# Reading a nanobody interface on an LSM domain protein

A phenylalanine sits in a loop of the target, an LSM domain-containing protein from Bacillota, in a hydrophobic run with leucine, isoleucine, proline and tryptophan. Our binder is a 117-residue nanobody directed at this site. Every structure here is computed, and every binding outcome is inferred from those models rather than measured.

Target sequence: MRREQLEQMLGKKVTVTLFNNAVYTGTLRKTRDEAFKDNPNLFIPWKYYFLTNETNQCVSCLFRTSHVRSCKVIE

Starting nanobody: QLQLVESGGGLVQAGGSLRLSCTASGSSQGMGWFRQGPGKEREFVAFIVDYDGWTMYADSVKGRFTISRDNAKNTLYLQMNSLKSEDTAVYYCAALAVERGRFENVWGKGTRVTVSS

Predicted complex (target, then binder):
């Protein structure tokens, strides 16, 4: 999947299918985005994505755009 | 909770080589090495992402250090070549884990590396 297509879905509830056949549902987030950079003792790699549930907990692995088979917005 | 055990530190001559190891008790999103030299703050050295094996290095170690992981042994390595006196530090293994849905770093106790001239 192209980065531009995936990043248009940031902050939206999505279903992501990865090329390893894992399927996740949640809100699309990007590592080191403003909302997740406020922990000074946390090292997290940039340019990765993950999904969060309704209470902002991570429910997926870290993945990159090249790992994504499909990503569909759900509302 | 994930536990990390480092080994491989010691005394080495400048220009020499040393390999650090870190065995993890479980899986994580990625693992890396940090170091703290005398009178300095802890600094990033290298990191490897679990899913795709993508690596990052601090500029000060690029071309000299190589991070790698043996998934069968759940062990992280740092191959350090062309060592300099400024590489003297306590080296910490770190992992990026998800604990109860939140990202956390887990740290080892550290292993000391001393580079003599």
């Amino acid at each position: 999947m192209r980065r531009e297509q995936l990043e248009q879905m940031l902050g939206k509830k999505v279903t992501v299918t990865l090329f390893n056949n894992a399927v996740y549902t949640g809100t699309l987030r990007k590592t080191r985005d403003e909302a997740f950079k406020d922990n000074p003792n946390l090292f997290i790699p940039w340019k990765y994505y993950f999904l969060t549930n309704e209470t902002n907990q991570c429910v997926s692995c870290l993945f990159r755009t090249s790992h994504v088979r499909s990503c569909k917005v759900i509302e | 909770q994930l536990q990390l055990v480092e080994s491989g530190g010691g005394l080495v001559q400048a220009g020499g080589s040393l390999r650090l190891s870190c065995t993890a008790s479980g899986s994580s999103q990625g693992m890396g090495w940090f170091r703290q030299g005398p009178g300095k703050e802890r600094e990033f050295v290298a990191f490897i992402v679990d899913y795709d094996g993508w690596t990052m290095y601090a500029d000060s170690v690029k071309g000299r250090f190589t991070i790698s992981r043996d998934n069968a042994k759940n062990t992280l390595y740092l191959q350090m070549n062309s060592l300099k006196s400024e590489d003297t530090a306590v080296y910490y293994c770190a992992a990026l884990a998800v604990e109860r849905g939140r990202f956390e770093n887990v740290w080892g106790k550290g292993t000391r590396v001393t580079v003599s001239s």

Numbering is sequential along each chain, not by an antibody scheme. At the start, binder Phe34, Phe44, Phe47 and Met56 surround that phenylalanine, target Phe43. Binder Asp52 forms a salt bridge with target Arg64 and a hydrogen bond with target Tyr48. All mutations are in the binder, each made on the best design so far.

## 1. Val49Ile, Leu96Asp and Arg100Gly

In this variant, predicted binding is weaker than in the starting design. Originally, Val49 touches target Pro45 and Tyr48, Leu96 touches target Ile44, and the Arg100 backbone hydrogen-bonds to target Gln57. The variant has no reliable placement. A charge beside hydrophobic Ile44 may be costly, but the three mutations cannot be separated.

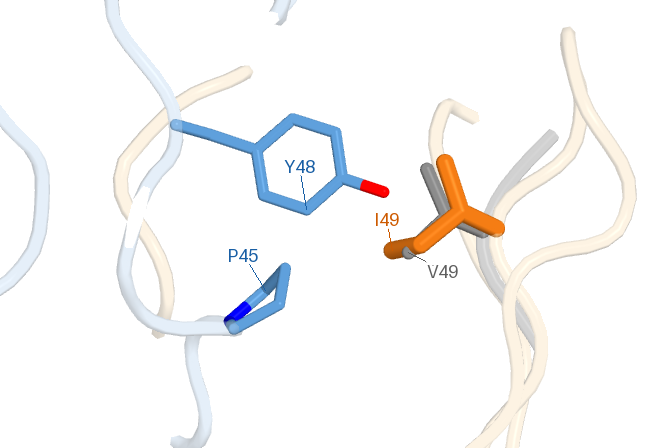
Val49Ile, overlaid on the earlier pose near target Pro45 and Tyr48, with the old side chain gray, the new one orange and target residues blue. Here and below, any dashes link polar atoms that lie close in one sampled model; the discussion ignores those that don't recur across predictions.

## 2. Phe103Val

The binder bearing Phe103Val is predicted to engage the target less tightly than the start does. The Phe103 ring lies among target Ile44, Phe50, Cys58 and Leu62. Valine is probably too short to span this hydrophobic patch, and no convincing complex emerges.

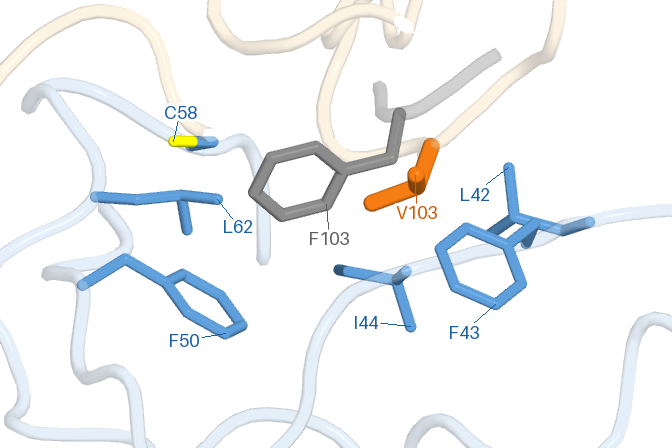
Phe103Val, overlaid on the earlier pose near target Ile44, Phe50, Cys58 and Leu62.

## 3. Phe103Leu

Benchmarked against the start, the Phe103Leu variant ranks lower for predicted binding. Leucine offers the same patch more bulk than valine, yet the binder's position is again uncertain. Together, the two variants suggest that a broad, flat ring matters beyond hydrophobicity alone.

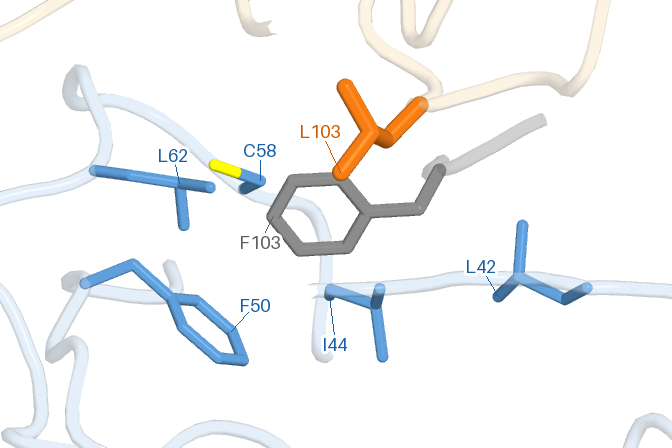
Phe103Leu, overlaid on the earlier pose near target Ile44, Phe50, Cys58 and Leu62.

## 4. Tyr51Asp, Arg100Ser and Glu104Asp

With these mutations, the binder is predicted to underperform the start. Beforehand, Tyr51 rests against target Asn20, Cys61 and His67, Arg100 bonds through its backbone, and Glu104 only grazes target Leu42. Trading a large ring for a small acid is a plausible cost, but it is not isolated, and the new contacts cannot be modelled reliably.

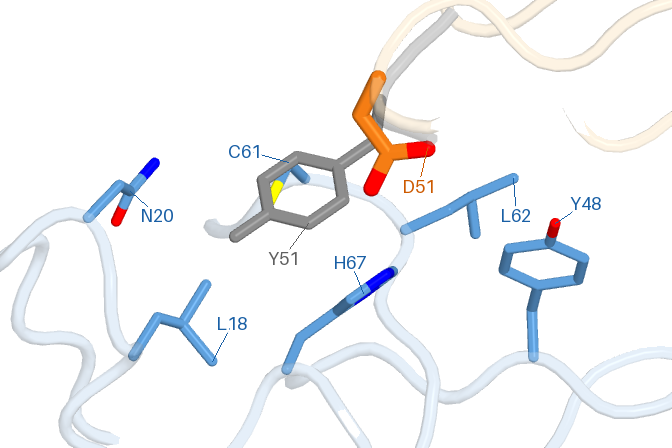
Tyr51Asp, overlaid on the earlier pose near target Asn20, Cys61 and His67.

## 5. Val49Ile, Tyr51Met and Leu96Asn

In this variant, the modelled association is weaker than in the start, which remains the best design so far. The mutations add bulk near target Pro45, remove the ring beside target His67 and put a polar amide where leucine met target Ile44. Any could contribute, and there is no trustworthy arrangement to inspect.

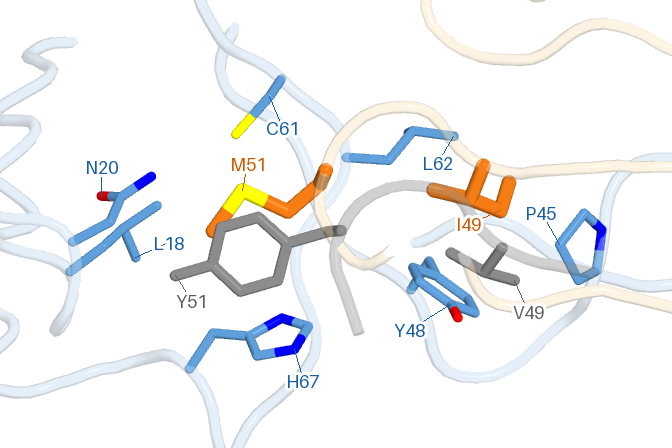
Tyr51Met and Val49Ile, with target Asn20, Pro45, Tyr48, Cys61 and His67.

## 6. Gln29Leu, Tyr51Ile and Met56Tyr

The binder bearing these mutations is predicted to engage the target more tightly than the start does. Leu29 keeps glutamine's contacts with target Cys61 and Leu62 but gives up its hydrogen bond to the Leu62 backbone. Ile51 keeps target His67 and exchanges Asn20 and Cys61 for Phe63. Tyr56 retains methionine's contacts with target Phe43 and Pro45 and also reaches Trp46.

Other residues adjust: binder Phe34 moves from target Phe43 to Asn41 and Leu42, and binder Asn105 switches its hydrogen bond from the backbone of target Phe43 to that of Asn41. No single mutation can take the credit, and all three are carried forward.

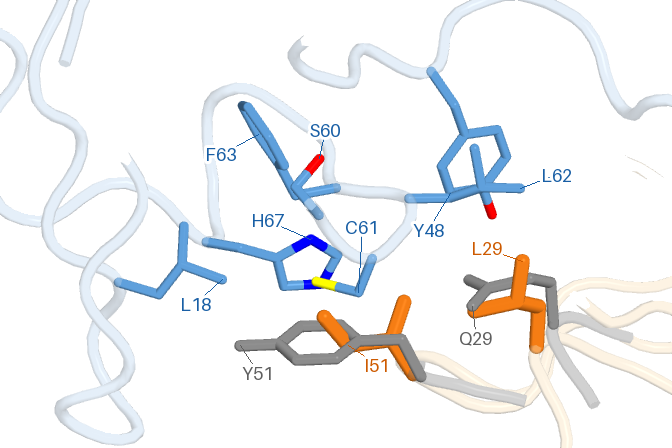
Tyr51Ile and Gln29Leu, with target Cys61, Leu62, Phe63 and His67.

## 7. Asn105Val

Compared with variant 6, the Asn105Val variant ranks far lower for predicted binding. The asparagine amide hydrogen-bonds to the backbone of target Asn41, which a valine side chain cannot do. The binder no longer finds a well-defined position, suggesting that this polar link helps anchor it to the loop.

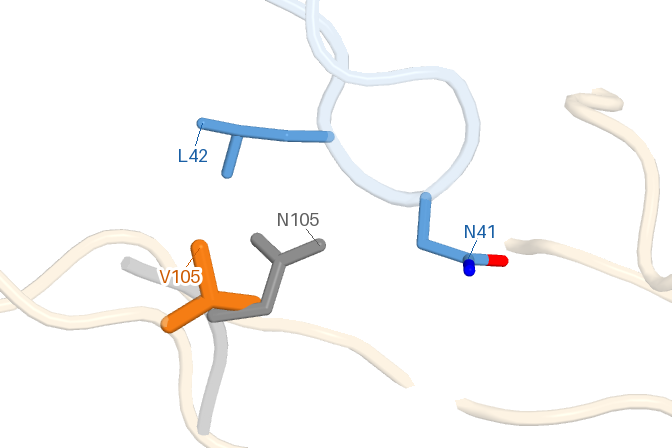
Asn105Val, overlaid on the earlier pose near target Asn41 and Leu42.

## 8. Ile51Tyr

With tyrosine restored, the binder is predicted to outperform variant 6. Isoleucine touches target Phe63 and His67, whereas tyrosine spreads across Leu18, Asn20, Cys61 and His67. This wider coverage apparently outweighs a lost contact between binder Leu96 and target Ile44, and Tyr51 is carried forward.

Notice what this implies: variant 6 probably gains despite Tyr51Ile. A favorable group of mutations can conceal an unfavorable member.

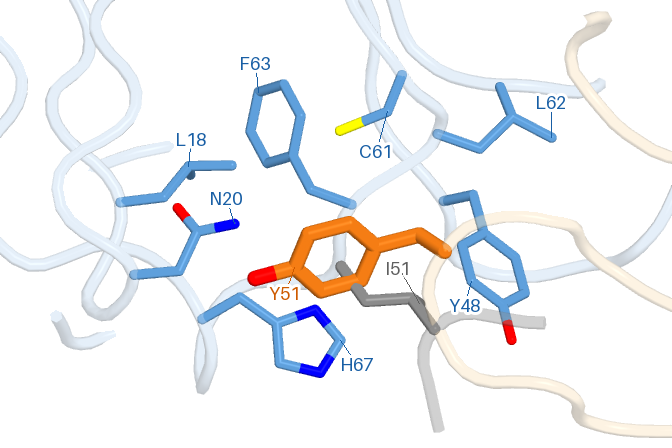
Ile51Tyr, with target Leu18, Asn20, Cys61, Phe63 and His67.

## 9. Leu29Ile

In the Leu29Ile variant, predicted binding is stronger than in variant 8. Both isomers touch target Cys61 and Leu62, and isoleucine drops leucine's contact with Cys58. Meanwhile, binder Val98 gains a backbone-to-backbone hydrogen bond with that same Cys58, and binder Glu99 gains a hydrogen bond to target Gln57.

Moving the side chain's branch point may let the nanobody's long third binding loop settle against the target. Ile29 joins Tyr51 and Tyr56 in the best design so far.

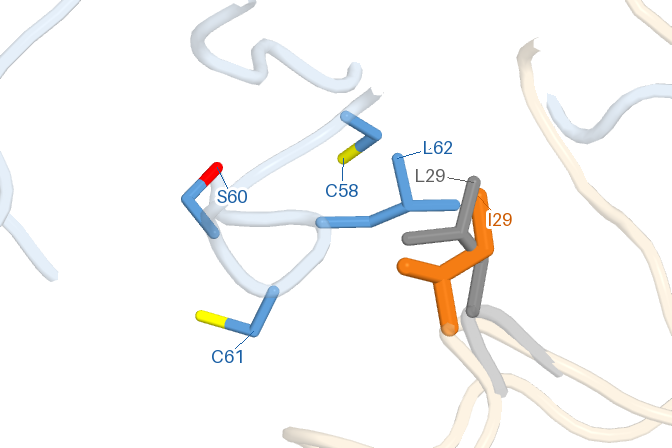
Leu29Ile, with target Cys58, Ser60, Cys61 and Leu62.

## 10. Tyr51Ile

The binder bearing Tyr51Ile is expected to engage the target far less tightly than the best design so far. Isoleucine again touches target Phe63 and His67, giving up Leu18, Asn20 and Cys61. Binder Arg42 also loses a hydrogen bond to target Asn41. The preference for tyrosine therefore holds with either leucine or isoleucine at binder position 29.

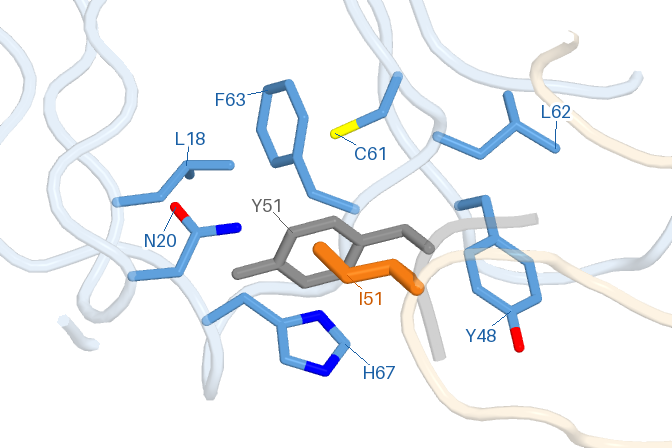
Tyr51Ile, with target Leu18, Asn20, Cys61, Phe63 and His67.

## 11. Gly101Thr

Benchmarked against the best design so far, the Gly101Thr variant ranks far lower for computed binding. At this stage, Gly101 makes a backbone-to-backbone hydrogen bond with target Asn56, which threonine merely touches. The backbone bonds from binder Val98 to target Cys58 and from binder Arg100 to target Asn56 also disappear. Glycine probably allows a close approach or a loop shape that branched threonine cannot manage.

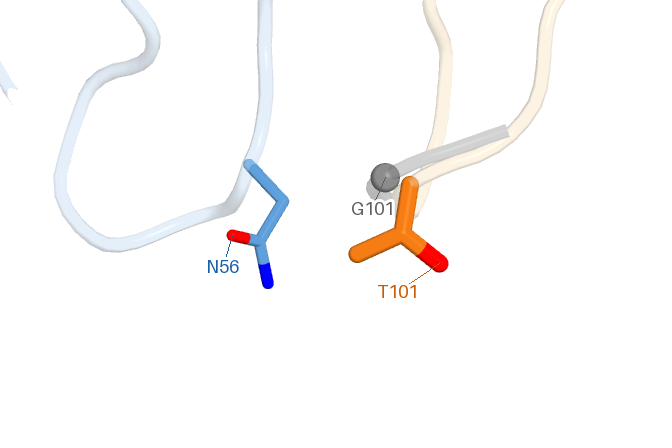
Gly101Thr, with target Asn56.

## 12. Phe47Ile

With Phe47Ile, the binder is predicted to underperform the best design so far by a wide margin. Phe47 lies against target Phe43 and Pro45, and aromatic rings generally pair well with both phenylalanine and proline. Isoleucine lacks that flat face, which may be why the variant cannot be placed with any certainty.

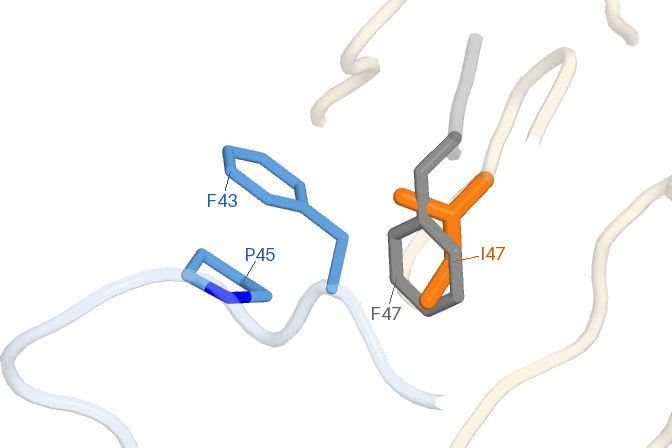
Phe47Ile, with target Phe43 and Pro45.

## 13. Tyr51Arg

In the Tyr51Arg variant, modelled binding is far weaker than in the best design so far. Of tyrosine's partners, arginine keeps only target His67. Binder Ile29 leaves target Cys61, and the hydrogen bonds gained in variant 9 vanish. New contacts from binder Trp54 to target Arg64 and binder Asn105 to target Leu42 do not compensate. A flexible, charged chain seems a poor substitute for a ring on this partly hydrophobic surface.

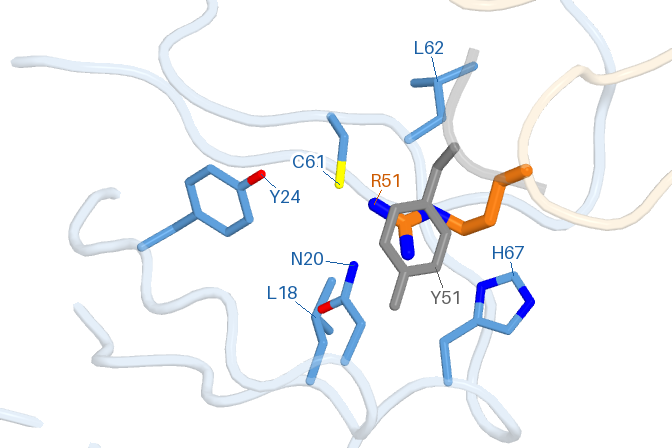
Tyr51Arg, with target Leu18, Asn20, Cys61 and His67.

## 14. Trp54Gly

The binder bearing Trp54Gly is predicted to engage the target about as tightly as the best design so far. Tryptophan only brushes target Tyr48 and Arg64, and glycine keeps a faint contact with Tyr48. Binder Tyr56 gains a hydrogen bond to target Arg64, while binder Arg42 loses its packing against target Asn41. Even a large side chain can apparently contribute little. The mutation is not kept.

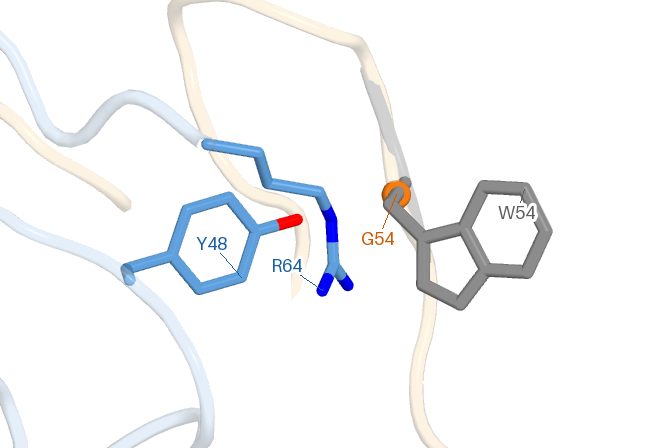
Trp54Gly, with target Tyr48 and Arg64.

## 15. Trp54Leu

Set against the best design so far, the Trp54Leu variant ranks about equally for predicted binding. Leucine skims target Tyr48 and Arg64 just as tryptophan does, and binder Arg42 again loses its packing against target Asn41. This supports reading position 54 as peripheral, and Trp54 stays.

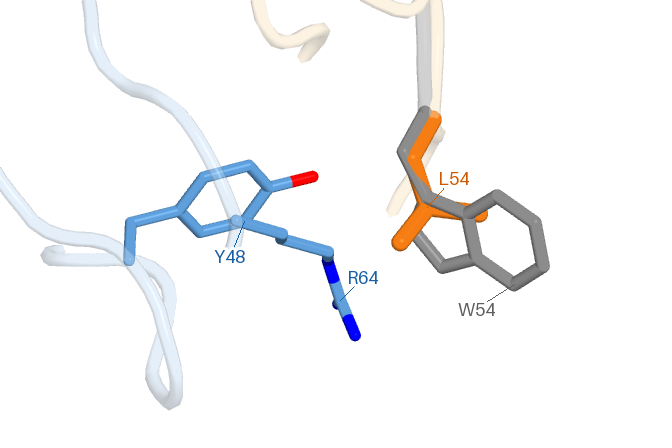
Trp54Leu, with target Tyr48 and Arg64.

## 16. Tyr56Phe

With Tyr56Phe, the binder is predicted to perform much like the best design so far. Either ring contacts target Phe43, Pro45 and Trp46, so the hydroxyl appears dispensable. With no clear gain, Tyr56 is retained.

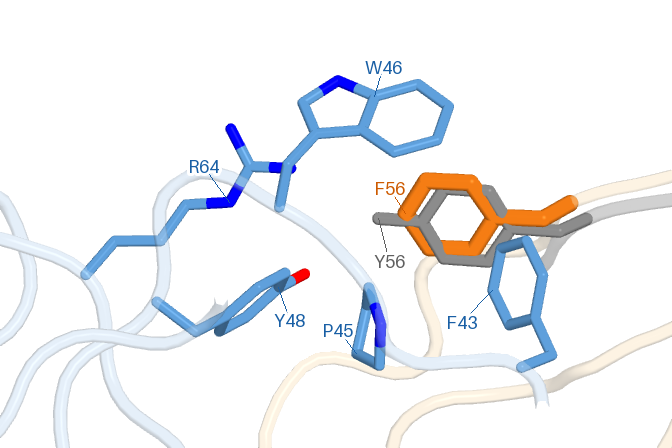
Tyr56Phe, with target Phe43, Pro45 and Trp46.

## 17. Phe47Tyr, Trp54Ser and Glu99Arg

In this variant, predicted binding is far weaker than in the best design so far. Tyr47 preserves the contacts with target Phe43 and Pro45, and Ser54 replaces a glancing contact with a hydrogen bond to target Tyr48. Arg99 loses glutamate's hydrogen bond to target Gln57 and scarcely reaches Asn56. The charge reversal or the added hydroxyl at position 47 could be responsible, but neither is tested alone, and the contacts do not readily explain so large a drop.

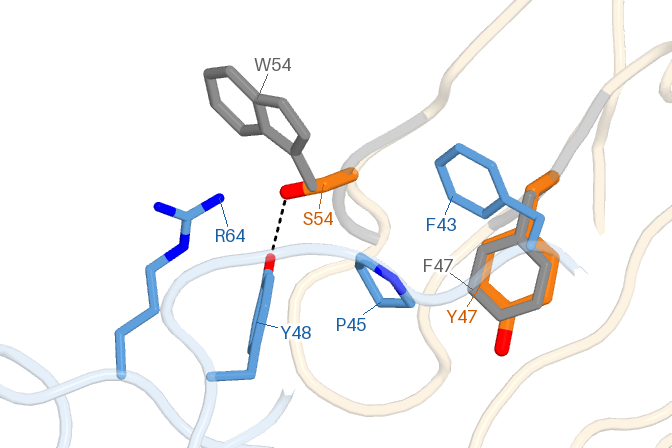
Phe47Tyr and Trp54Ser, with target Phe43, Pro45, Tyr48 and Arg64.

## What this target wants from a binder

Variant 9 is the best design overall, ranking far above the start for predicted binding while differing only by Gln29Ile and Met56Tyr.

Final nanobody: QLQLVESGGGLVQAGGSLRLSCTASGSSIGMGWFRQGPGKEREFVAFIVDYDGWTYYADSVKGRFTISRDNAKNTLYLQMNSLKSEDTAVYYCAALAVERGRFENVWGKGTRVTVSS

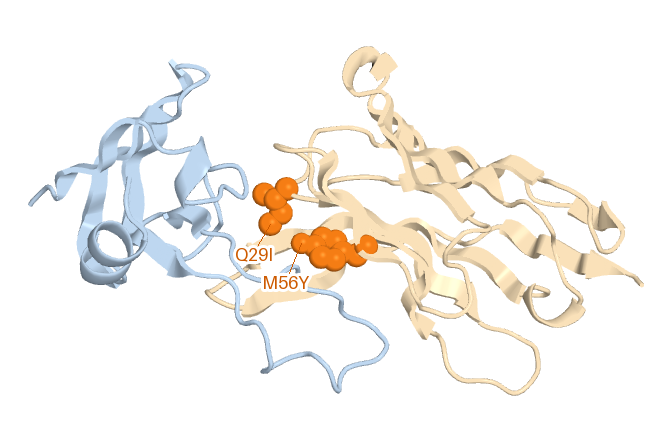
The whole final complex, with the target pale blue, the binder pale orange and the changed side chains, Ile29 and Tyr56, as orange spheres.

The predictions favor aromatic rings on the hydrophobic surfaces: binder Phe47 against target Phe43 and Pro45, binder Tyr51 across target Leu18, Asn20, Cys61 and His67, and binder Phe103, which ends up among target Thr31, Leu42, Ile44 and Phe50. Tyrosine and phenylalanine serve about equally at binder position 56, and isoleucine is preferred to leucine at position 29.

They also favor precise polar links to the target backbone: an asparagine at binder position 105 for target Asn41, and a glycine at 101 in a loop that pairs with target Asn56 and Cys58. The salt bridge from binder Asp52 persists, though its contribution is untested, while position 54 accepts glycine or leucine.

The models argue against replacing the rings at binder positions 47, 51 and 103 with aliphatic side chains, putting arginine at 51, crowding 101, or removing the amide at 105.